Q: What is the target, and where does the binder sit on it?

A: The target is NapG, a bacterial ferredoxin-type protein. The site includes a strand, nearby loops and the tail of the chain. Every structure and effect on binding here is a model's prediction, presumably a reasonable guess but never a measurement.

Q: The target sequence is MTTHSRRDVLRKGVQIGAVGVGAGLLWGLFLQKTGRAQGFVPRPPGALPPNEFETACSKCGLCVEACPYDTLKLAGFKDIAAPGTPFFEPREIPCYMCRDIPCVKACPSGALPHTFEDITKAKMGVAAIDHNSCLSWQGLRCEICYRDCPEQNKAIIIENHPRLLSKHAMFVPVVMPDSCTGCGLCVHSCPTDRPSINIVDPEKFLGKIGDHYRLGWKEKLDARAVPEAPMKDAGKPGGLDFLNSELP

The starting design, a 90-residue minibinder, is MEERVRVLVERLMVFIRANFPEEVLEDAEYIREYFEERLEDLARNPRDNLLVVKIGGVFFFIVKKGGKLRVVPRIPRSYEENDRIVEELR

Modelled complex:
């Protein structure tokens, strides 16, 4: 009778298997969390929030094939994004904000919900300018990111910074986070070798970028004591009607 | 430089000198040069119809419509108001 020996072998085999499965699951969870925690890359427009997107994405690549500009690519194991999920690198090929949004329409799983119909509402990220390397913020005249922005005058405007605020820059591009779609056309167009404008995770920079823009805008405005009273009377030089009178 | 651009720049500079504090006026020559360059571009380029420039707390909406240049200075209370004005002026 060898039943006792077989039972012992089977019991040890189950224990070894359970440890191996447990170690594999822990290692897999560690790799998944490490990959997601280490960086930010933009997803296709209208993507679900990051955790939900990675769960819902079927990794089919249909959005990549649907993109007419070859913007989207599937992540490999060396990329920041979870392997098999779509992303793009704005410096190489930005999102061109297609009105018909073919990448979303191609998605079968709802990771890119078909209810997303207005490309101007995309939140692929937010553009952030490095003031230390931006030619304009360093005192040269550069407005290329402003000129190429698909949401020009809404997501990027031009702001005068008097010498009291910045002795090097007079007219600089400023990003309006609420109106930025994160398309990355500004990143692609930036003339510095390492782009001085980049698409960043709005949640990671909300406390720095969002608060800085809001506080800086409001505080600079209040500190200058910009007149809230009506500007000079109509019809006089320097009045509103003077500006708007018919040009020759 | 185009005549309508020259006239508008002179009017803008008169308006700015009359309504802005000295801290802004220290940059008057750079402000003039900026408007000369950008308004010439706006006038020439058929794709460009709007320029938004913030000086102090005033947003200057410079619109080209039907070949005519017009200035709408505003003091918007929020960025959402700015977006609304941009869409209205397009």
């Amino acid at each position: 009778m060898t039943t006792h020996s077989r039972r012992d072998v089977l019991r040890k085999g189950v224990q070894i298997g359970a440890v191996g499965v447990g170690a594999g699951l822990l290692w897999g969870l560690f790799l998944q969390k490490t990959g997601r925690a280490q960086g930010f890359v933009p997803r296709p427009p209208g993507a679900l929030p990051p955790n939900e997107f990675e769960t819902a994405c079927s990794k089919c690549g249909l959005c990549v094939e649907a993109c007419p500009y070859d913007t989207l690519k599937l992540a490999g194991f060396k990329d920041i994004a979870a392997p098999g999920t779509p992303f793009f690198e704005p410096r190489e090929i930005p999102c061109y904000m297609c009105r018909d949004i073919p990448c979303v329409k191609a998605c079968p799983s709802g990771a890119l919900p078909h209810t997303f119909e207005d490309i101007t509402k995309a939140k692929m990220g937010v553009a952030a300018i490095d003031h230390n390397s931006c030619l304009s913020w360093q005192g040269l005249r550069c407005e290329i990111c402003y000129r190429d922005c698909p949401e020009q005058n809404k997501a990027i405007i031009i702001e005068n910074h008097p010498r009291l605020l910045s002795k090097h820059a007079m007219f600089v591009p400023v990003v309006m986070p609420d109106s930025c779609t994160g398309c990355g056309l500004c990143v692609h167009s930036c003339p510095t070798d390492r782009p001085s404008i980049n698409i960043v995770d709005p949640e990671k920079f909300l406390g720095k970028i969002g608060d800085h823009y809001r506080l800086g805008w409001k505080e600079k405005l209040d500190a200058r004591a910009v007149p809230e009273a009506p500007m000079k009377d109509a019809g006089k030089p320097g009045g509103l009607d003077f500006l708007n009178s018919e040009l020759p | 430089m185009e005549e309508r651009v020259r006239v508008l720049v002179e009017r803008l500079m008169v308006f700015i000198r009359a309504n802005f504090p000295e801290e802004v006026l220290e940059d008057a020559e750079y402000i003039r040069e900026y408007f000369e360059e950008r308004l010439e571009d706006l006038a020439r380029n058929p794709r460009d119809n709007l320029l938004v420039v913030k000086i102090g707390g005033v947003f200057f909406f410079i619109v080209k419509k039907g070949g005519k240049l017009r200035v709408v200075p505003r003091i918007p209370r929020s960025y959402e108001e700015n977006d609304r004005i941009v869409e209205e002026l397009r």

How do they meet?

A: The binder's first helix lies against the target's tail, around Phe242, Leu243 and Leu247. Its first strand pairs with the target's strand at Ile158 and Asn160. Its second helix faces the target's Glu143 and Phe171, and its third faces Asn153 and Lys154.

Q: What happens with Tyr30Ala, Glu37Met and Arg38Trp in the binder's second helix?

A: Tyr30 rests on the target's Met170, while Glu37 and Arg38 form salt bridges with its Arg141 and Glu143. The design is a far poorer predicted binder than the start, and has no reliable placement. Losing a ring and both charge pairs may be too much, though the substitutions cannot be judged separately.

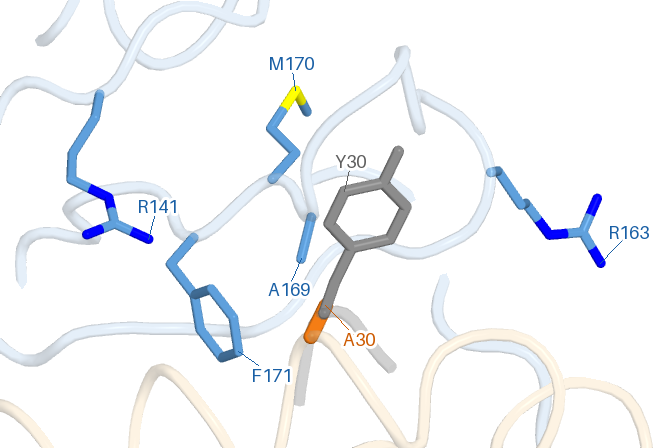
Tyr30Ala near the target's Met170 and Phe171, with the old side chain gray, the new one orange and target residues blue. Each close-up shows one of several predicted models, with close polar atoms joined by dashes; the text follows the consensus of the predictions, so the two can differ.

Q: And Lys54Phe, in the first strand?

A: Lys54 lies against the target's Ile157, forms a salt bridge with Glu159, and makes backbone hydrogen bonds with Ile158 and Asn160. This is a much poorer predicted binder, with no trustworthy pose. A bulky ring cannot replace the charge pair and may disturb the strand pairing.

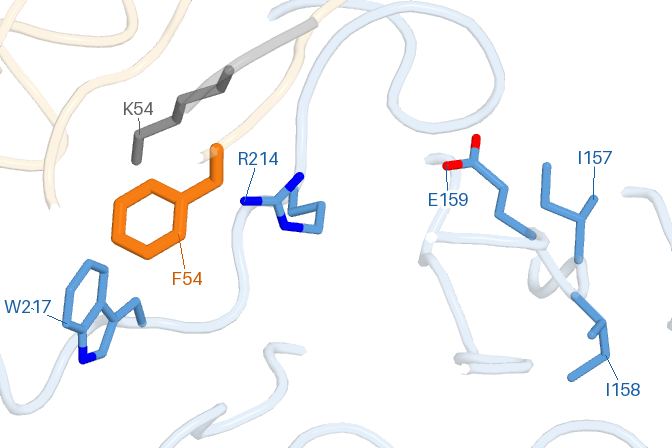
Lys54Phe beside the target's Ile157, Ile158 and Glu159.

Q: What about Asp27Asn with Leu50Ile?

A: Asp27, in the second helix, makes a salt bridge and a hydrogen bond with the target's Arg163. Leu50, in the first strand, touches Asn153 and bonds to it through the backbone. Together the substitutions give a poorer predicted binder whose position is uncertain. Either the lost charge or isoleucine's branching near the backbone could be responsible.

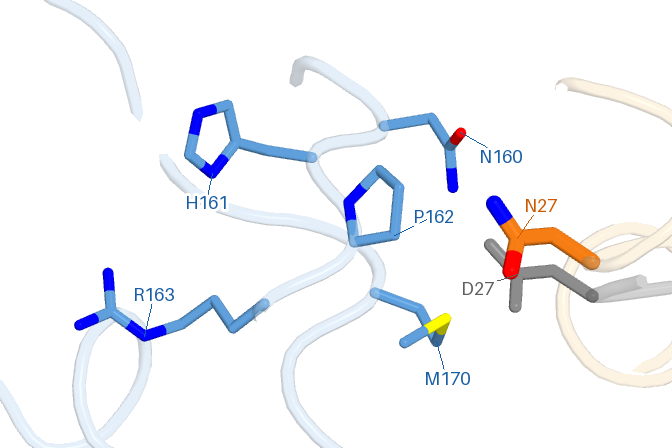
Asp27Asn near the target's Pro162, Arg163 and Met170.

Q: How does Tyr79Ser fare, in the third helix?

A: Tyr79 leans on the target's Met176 and Trp217. The design is a far better predicted binder and becomes the best design so far. Ser79 touches the target's Asp178, while the binder's Asn19 loses a hydrogen bond to Lys232 and its Lys68 a salt bridge to Glu246. The contacts hardly explain the gain; perhaps a small side chain lets the helix settle more comfortably.

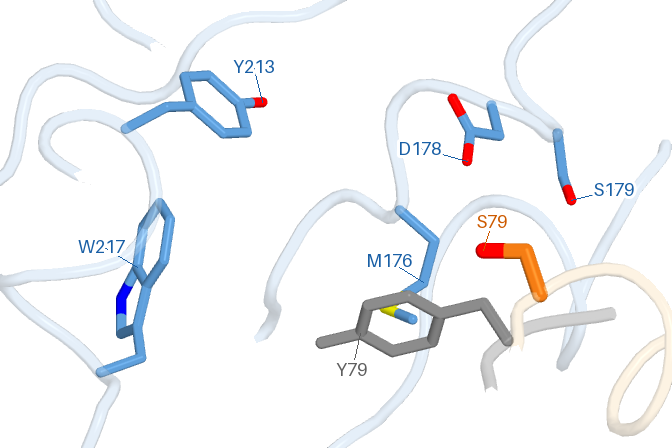
Tyr79Ser with the target's Met176, Asp178 and Trp217.

Q: With Ser79 in place, what does Val14Ser do?

A: Val14, in the first helix, sits against the target's Pro237 and Phe242. The result is about as good a predicted binder as the best design so far, and is not kept. Ser14 only grazes the target's Gly238, and the binder's Val58 picks up Pro227. Valine's hydrophobic contact seems to contribute little, or is compensated.

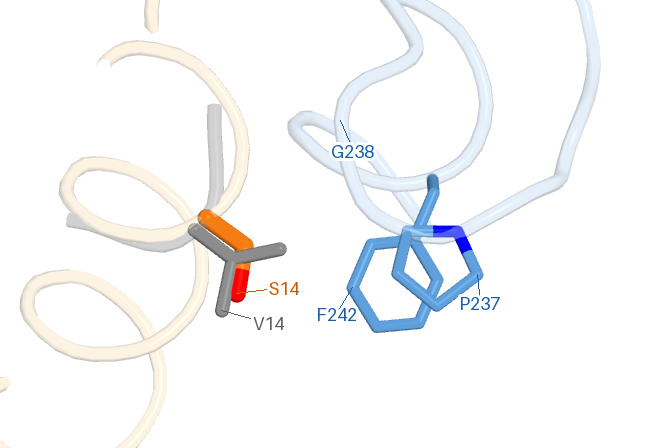
Val14Ser near the target's Pro237, Gly238 and Phe242.

Q: And Asp83Tyr, in the third helix?

A: Asp83 touches the target's Lys154 and hydrogen bonds to Ser179. Tyrosine makes this a poorer predicted binder. It reaches the target's Met176 and bonds to the backbone of Asp178 and Ser179, but leaves Lys154. The binder's Ser79 also loses Asp178, and its Asn82 loses a bond to Asn153. The ring may displace the helix, and an acid probably suits the neighboring lysine better.

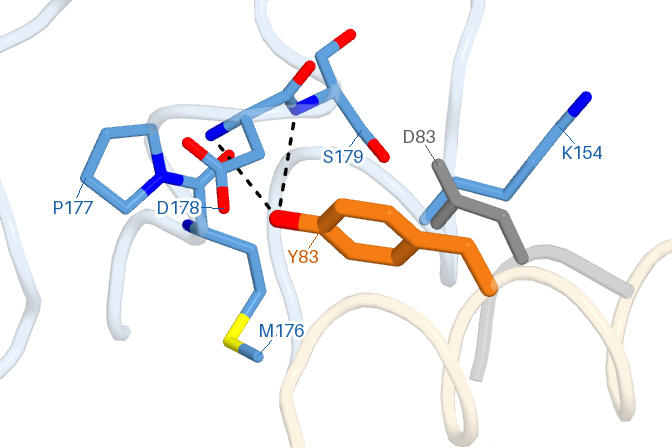
Asp83Tyr among the target's Lys154, Met176, Asp178 and Ser179.

Q: What comes of Arg70Lys, in the third strand?

A: Arg70 only brushes the target's Asn244. The design is neither a better nor a poorer predicted binder, so arginine stays. Lys70 sits more closely against Asn244, but exchanging long, positive side chains at the interface's edge apparently matters little.

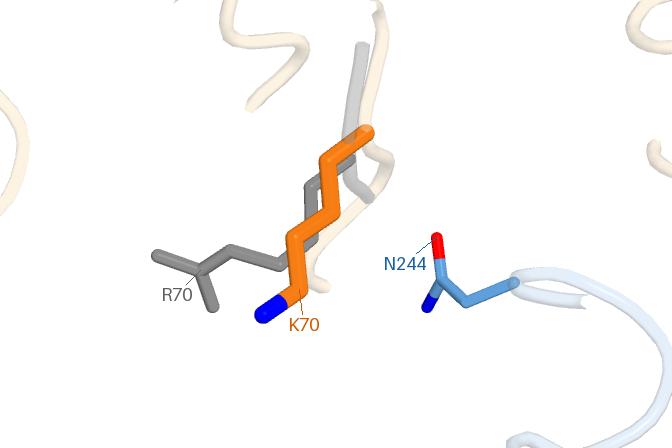
Arg70Lys next to the target's Asn244.

Q: What about Phe61Tyr, Gly66Asp and Asp83Glu together?

A: Phe61, in the second strand, and Gly66, in a loop, have no lasting target contact; Asp83 meets the target's Lys154 and Ser179. This is a better predicted binder, and all three substitutions carry forward. Tyr61 and Asp66 still make no regular contact, while Glu83 keeps both partners and packs more closely on Ser179. The binder's Asn19 regains its bond to Lys232 and its Glu87 settles against Lys154, though Ser79 leaves Asp178. A longer acid may fit better, but the credit cannot be divided.

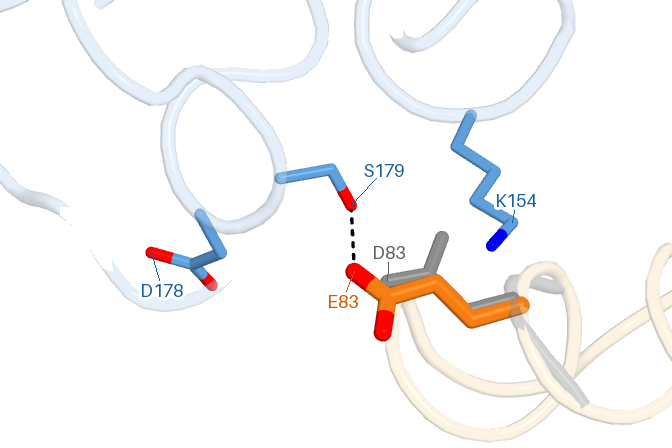
Asp83Glu with the target's Lys154, Asp178 and Ser179.

Q: How does Asn19Asp do, in the first helix?

A: Asn19 hydrogen bonds to the target's backbone at Lys232 and Gly238. The design is a far poorer predicted binder. The pose shifts, Asp19 merely skims the target's Pro227, Pro230 and Gly238, and contacts with Lys232, Tyr146 and Asn153 disappear. Asparagine can donate hydrogen bonds to backbone carbonyls and aspartate cannot, which is the likely difficulty.

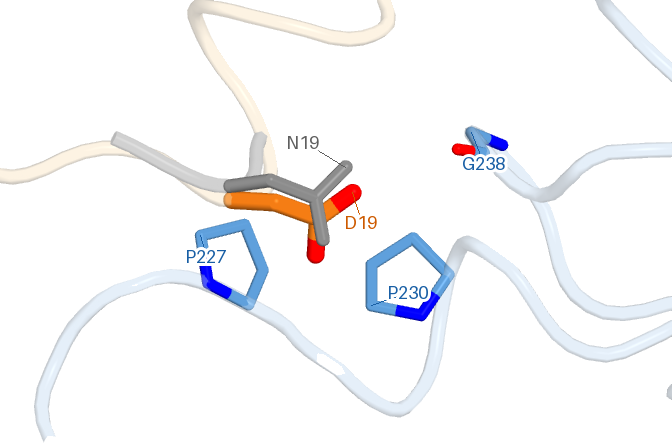
Asn19Asp near the target's Pro227, Pro230 and Gly238, with the old binder superimposed on the new pose.

Q: And Phe15Leu with Glu83Leu?

A: Phe15, in the first helix, covers the target's Met231, Gly238, Gly239 and Leu243, while Glu83 meets Lys154 and Ser179. The pair yields a poorer predicted binder. Leu15 retains only Met231 and Gly239, and Leu83 only Lys154. The binder's Arg11 gains bonds to the tail's backbone, but its Asn19 loses Lys232. Reduced hydrophobic coverage, the missing acid, or both could account for the decline.

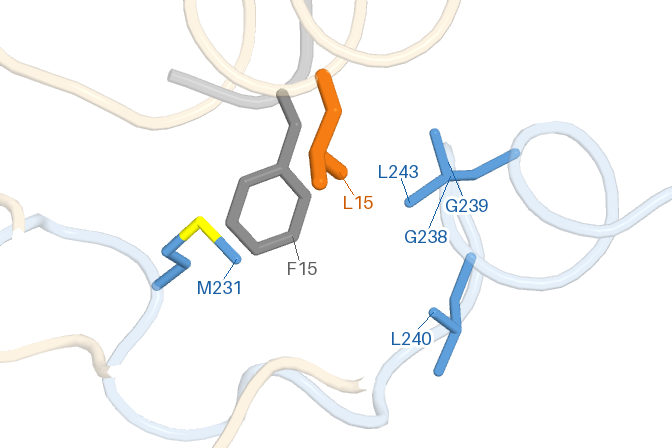
Phe15Leu against the target's Met231, Gly238, Gly239 and Leu243.

Q: What do Val53Phe and Lys54Glu do in the first strand?

A: Val53 rests on the target's Phe171, and Lys54 pairs with Glu159. This design is a poorer predicted binder than the best design so far. The strand pairing survives and Phe53 adds contact with the target's Ile158, but Glu54 now sits beside the like-charged Glu159. Repulsion is plausible, and both replacements for Lys54 remove its salt bridge, though Phe53 may contribute.

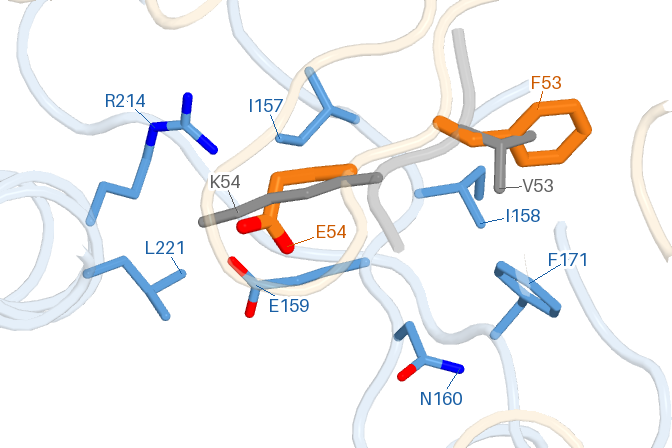
Lys54Glu and Val53Phe near the target's Ile158, Glu159 and Phe171.

Q: What about Arg38Gln, Phe59Tyr and Glu87Asp?

A: Arg38 pairs with the target's Glu143 but lies near its positive Arg141 and Arg147. Phe59, in the second strand, touches Ile157, and Glu87, in the third helix, pairs with Lys154. The design is an essentially equal predicted binder and is not adopted. Tyr59 keeps Ile157, Asp87 keeps the salt bridge, and the binder's Arg90 gains a bond to Gln152. Gln38 scarcely reaches the target, so lost attraction and relieved repulsion may cancel.

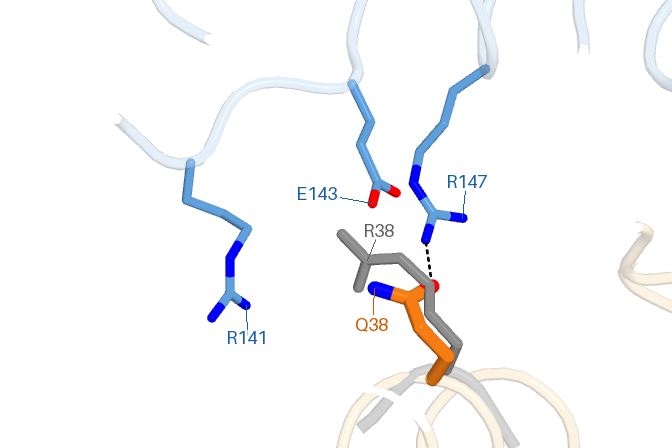
Arg38Gln near the target's Arg141, Glu143 and Arg147.

Q: And Glu26Val with Tyr30Glu, in the second helix?

A: Glu26 has no consistent target contact, and Tyr30 at this stage just grazes the target's Phe171. A far poorer predicted binder results, without a dependable pose. Such slight contacts do not explain it. Valine may weaken the helix, or glutamate may be unsuited to the nonpolar surface nearby.

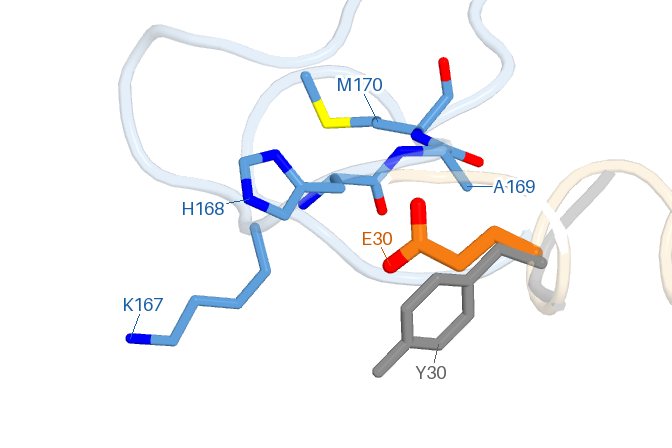
Tyr30Glu near the target's Lys167 and Met170, with the variant superimposed on the earlier design's pose.

Q: How do Asp27Ser and Tyr34Phe fare in that helix?

A: Asp27 now only brushes the target's Pro162, while Tyr34 touches Phe171 and hydrogen bonds to Glu143. The design is a better predicted binder and becomes the best design so far. Ser27 meets the target's Met170, Phe34 lies on Ile158 and Phe171, and the binder's Tyr30 reaches Lys167, though some contacts with Met231 and Lys232 go. Shedding a charge and a hydroxyl may suit this hydrophobic patch, but neither substitution is isolated.

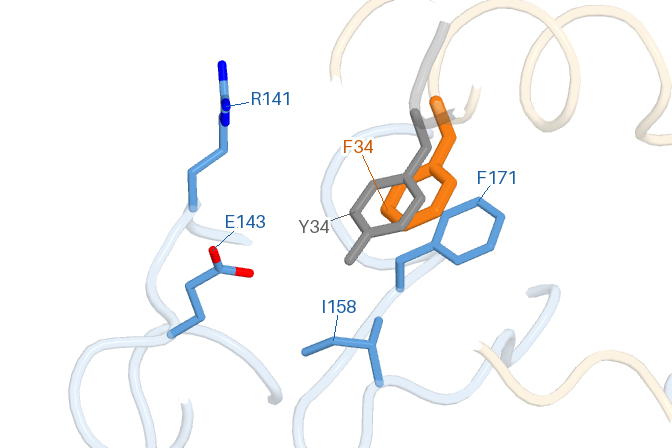
Tyr34Phe with the target's Glu143, Ile158 and Phe171.

Q: What happens with Val52Asp and Val53Lys, in the first strand?

A: Val52 touches the target's Asn153 and Ile157, and its backbone bonds to Asn153 and Ile158. Val53 rests on Phe171. This is a much poorer predicted binder, and its placement is unresolved. Valines favor strands and suit nonpolar neighbors, so charges here probably disrupt both pairing and packing.

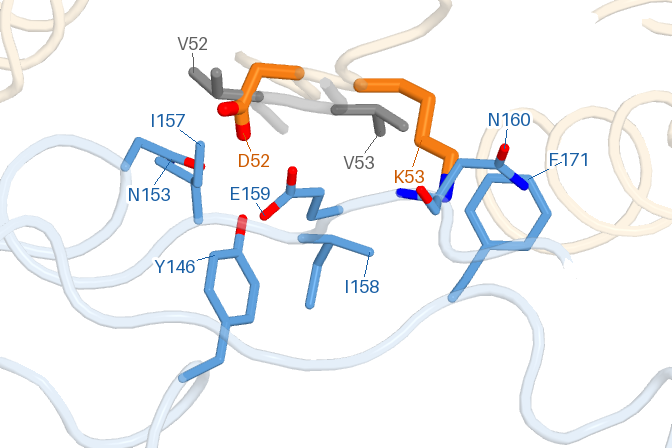
Val52Asp and Val53Lys near the target's Asn153, Ile157, Ile158 and Phe171, with the variant overlaid on the earlier design's pose.

Q: And Pro21Ile with Phe59Leu?

A: Pro21, in a loop, makes no stable target contact, while Phe59 lies against the target's Ile157 and Met176. The combination is a far poorer predicted binder. Ile21 finds the target's Arg224 and Ala225, but Leu59 loses both partners and the binder's Ser27 leaves Met170. Leucine may be too short, or the loop may need proline's rigidity.

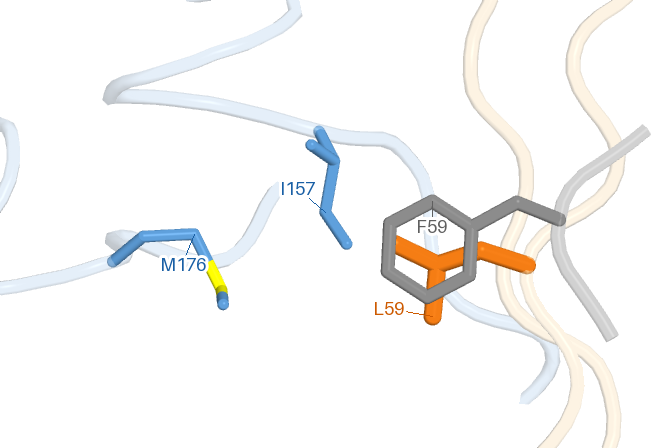
Phe59Leu near the target's Ile157 and Met176.

Q: Which design is best overall?

A: The one carrying Asp27Ser, Tyr34Phe, Phe61Tyr, Gly66Asp, Tyr79Ser and Asp83Glu. It is a far better predicted binder than the start, with a confidently modelled interface in which Glu83 also forms a salt bridge with the target's Lys121.

Its sequence is MEERVRVLVERLMVFIRANFPEEVLESAEYIREFFEERLEDLARNPRDNLLVVKIGGVFFYIVKKDGKLRVVPRIPRSSEENERIVEELR

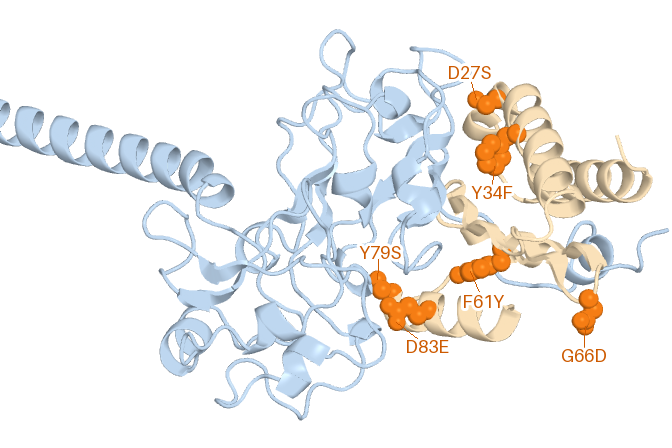
The final complex, with the target pale blue, the binder pale orange and side chains that differ from the start as orange spheres.

Q: What does this target want from a binder?

A: The predictions favor a binder strand paired with the target's Ile158 and Asn160, with nonpolar side chains at 52 and 53 and Lys54 facing the target's Glu159. Around it they favor rings: binder Phe34 on Ile158 and Phe171, Tyr30 on Met170, and Phe or Tyr at 59 on Ile157. Along the target's tail, the best design keeps Phe15 on Leu243 and a hydrogen bond donor, Asn19, at Gly238. In the binder's third helix, the predictions favor a small residue at 79 and acids at 83 and 87 near the target's Lys154. Binder positions 14 and 70 look tolerant.

The predictions disfavor aspartate at 19, phenylalanine at 54, tyrosine at 79 or 83, and charges at 52 and 53 together. The evidence is firmest for 19, 54, 79 and 83, which are substituted alone; the other preferences rest on combined substitutions and modelled contacts.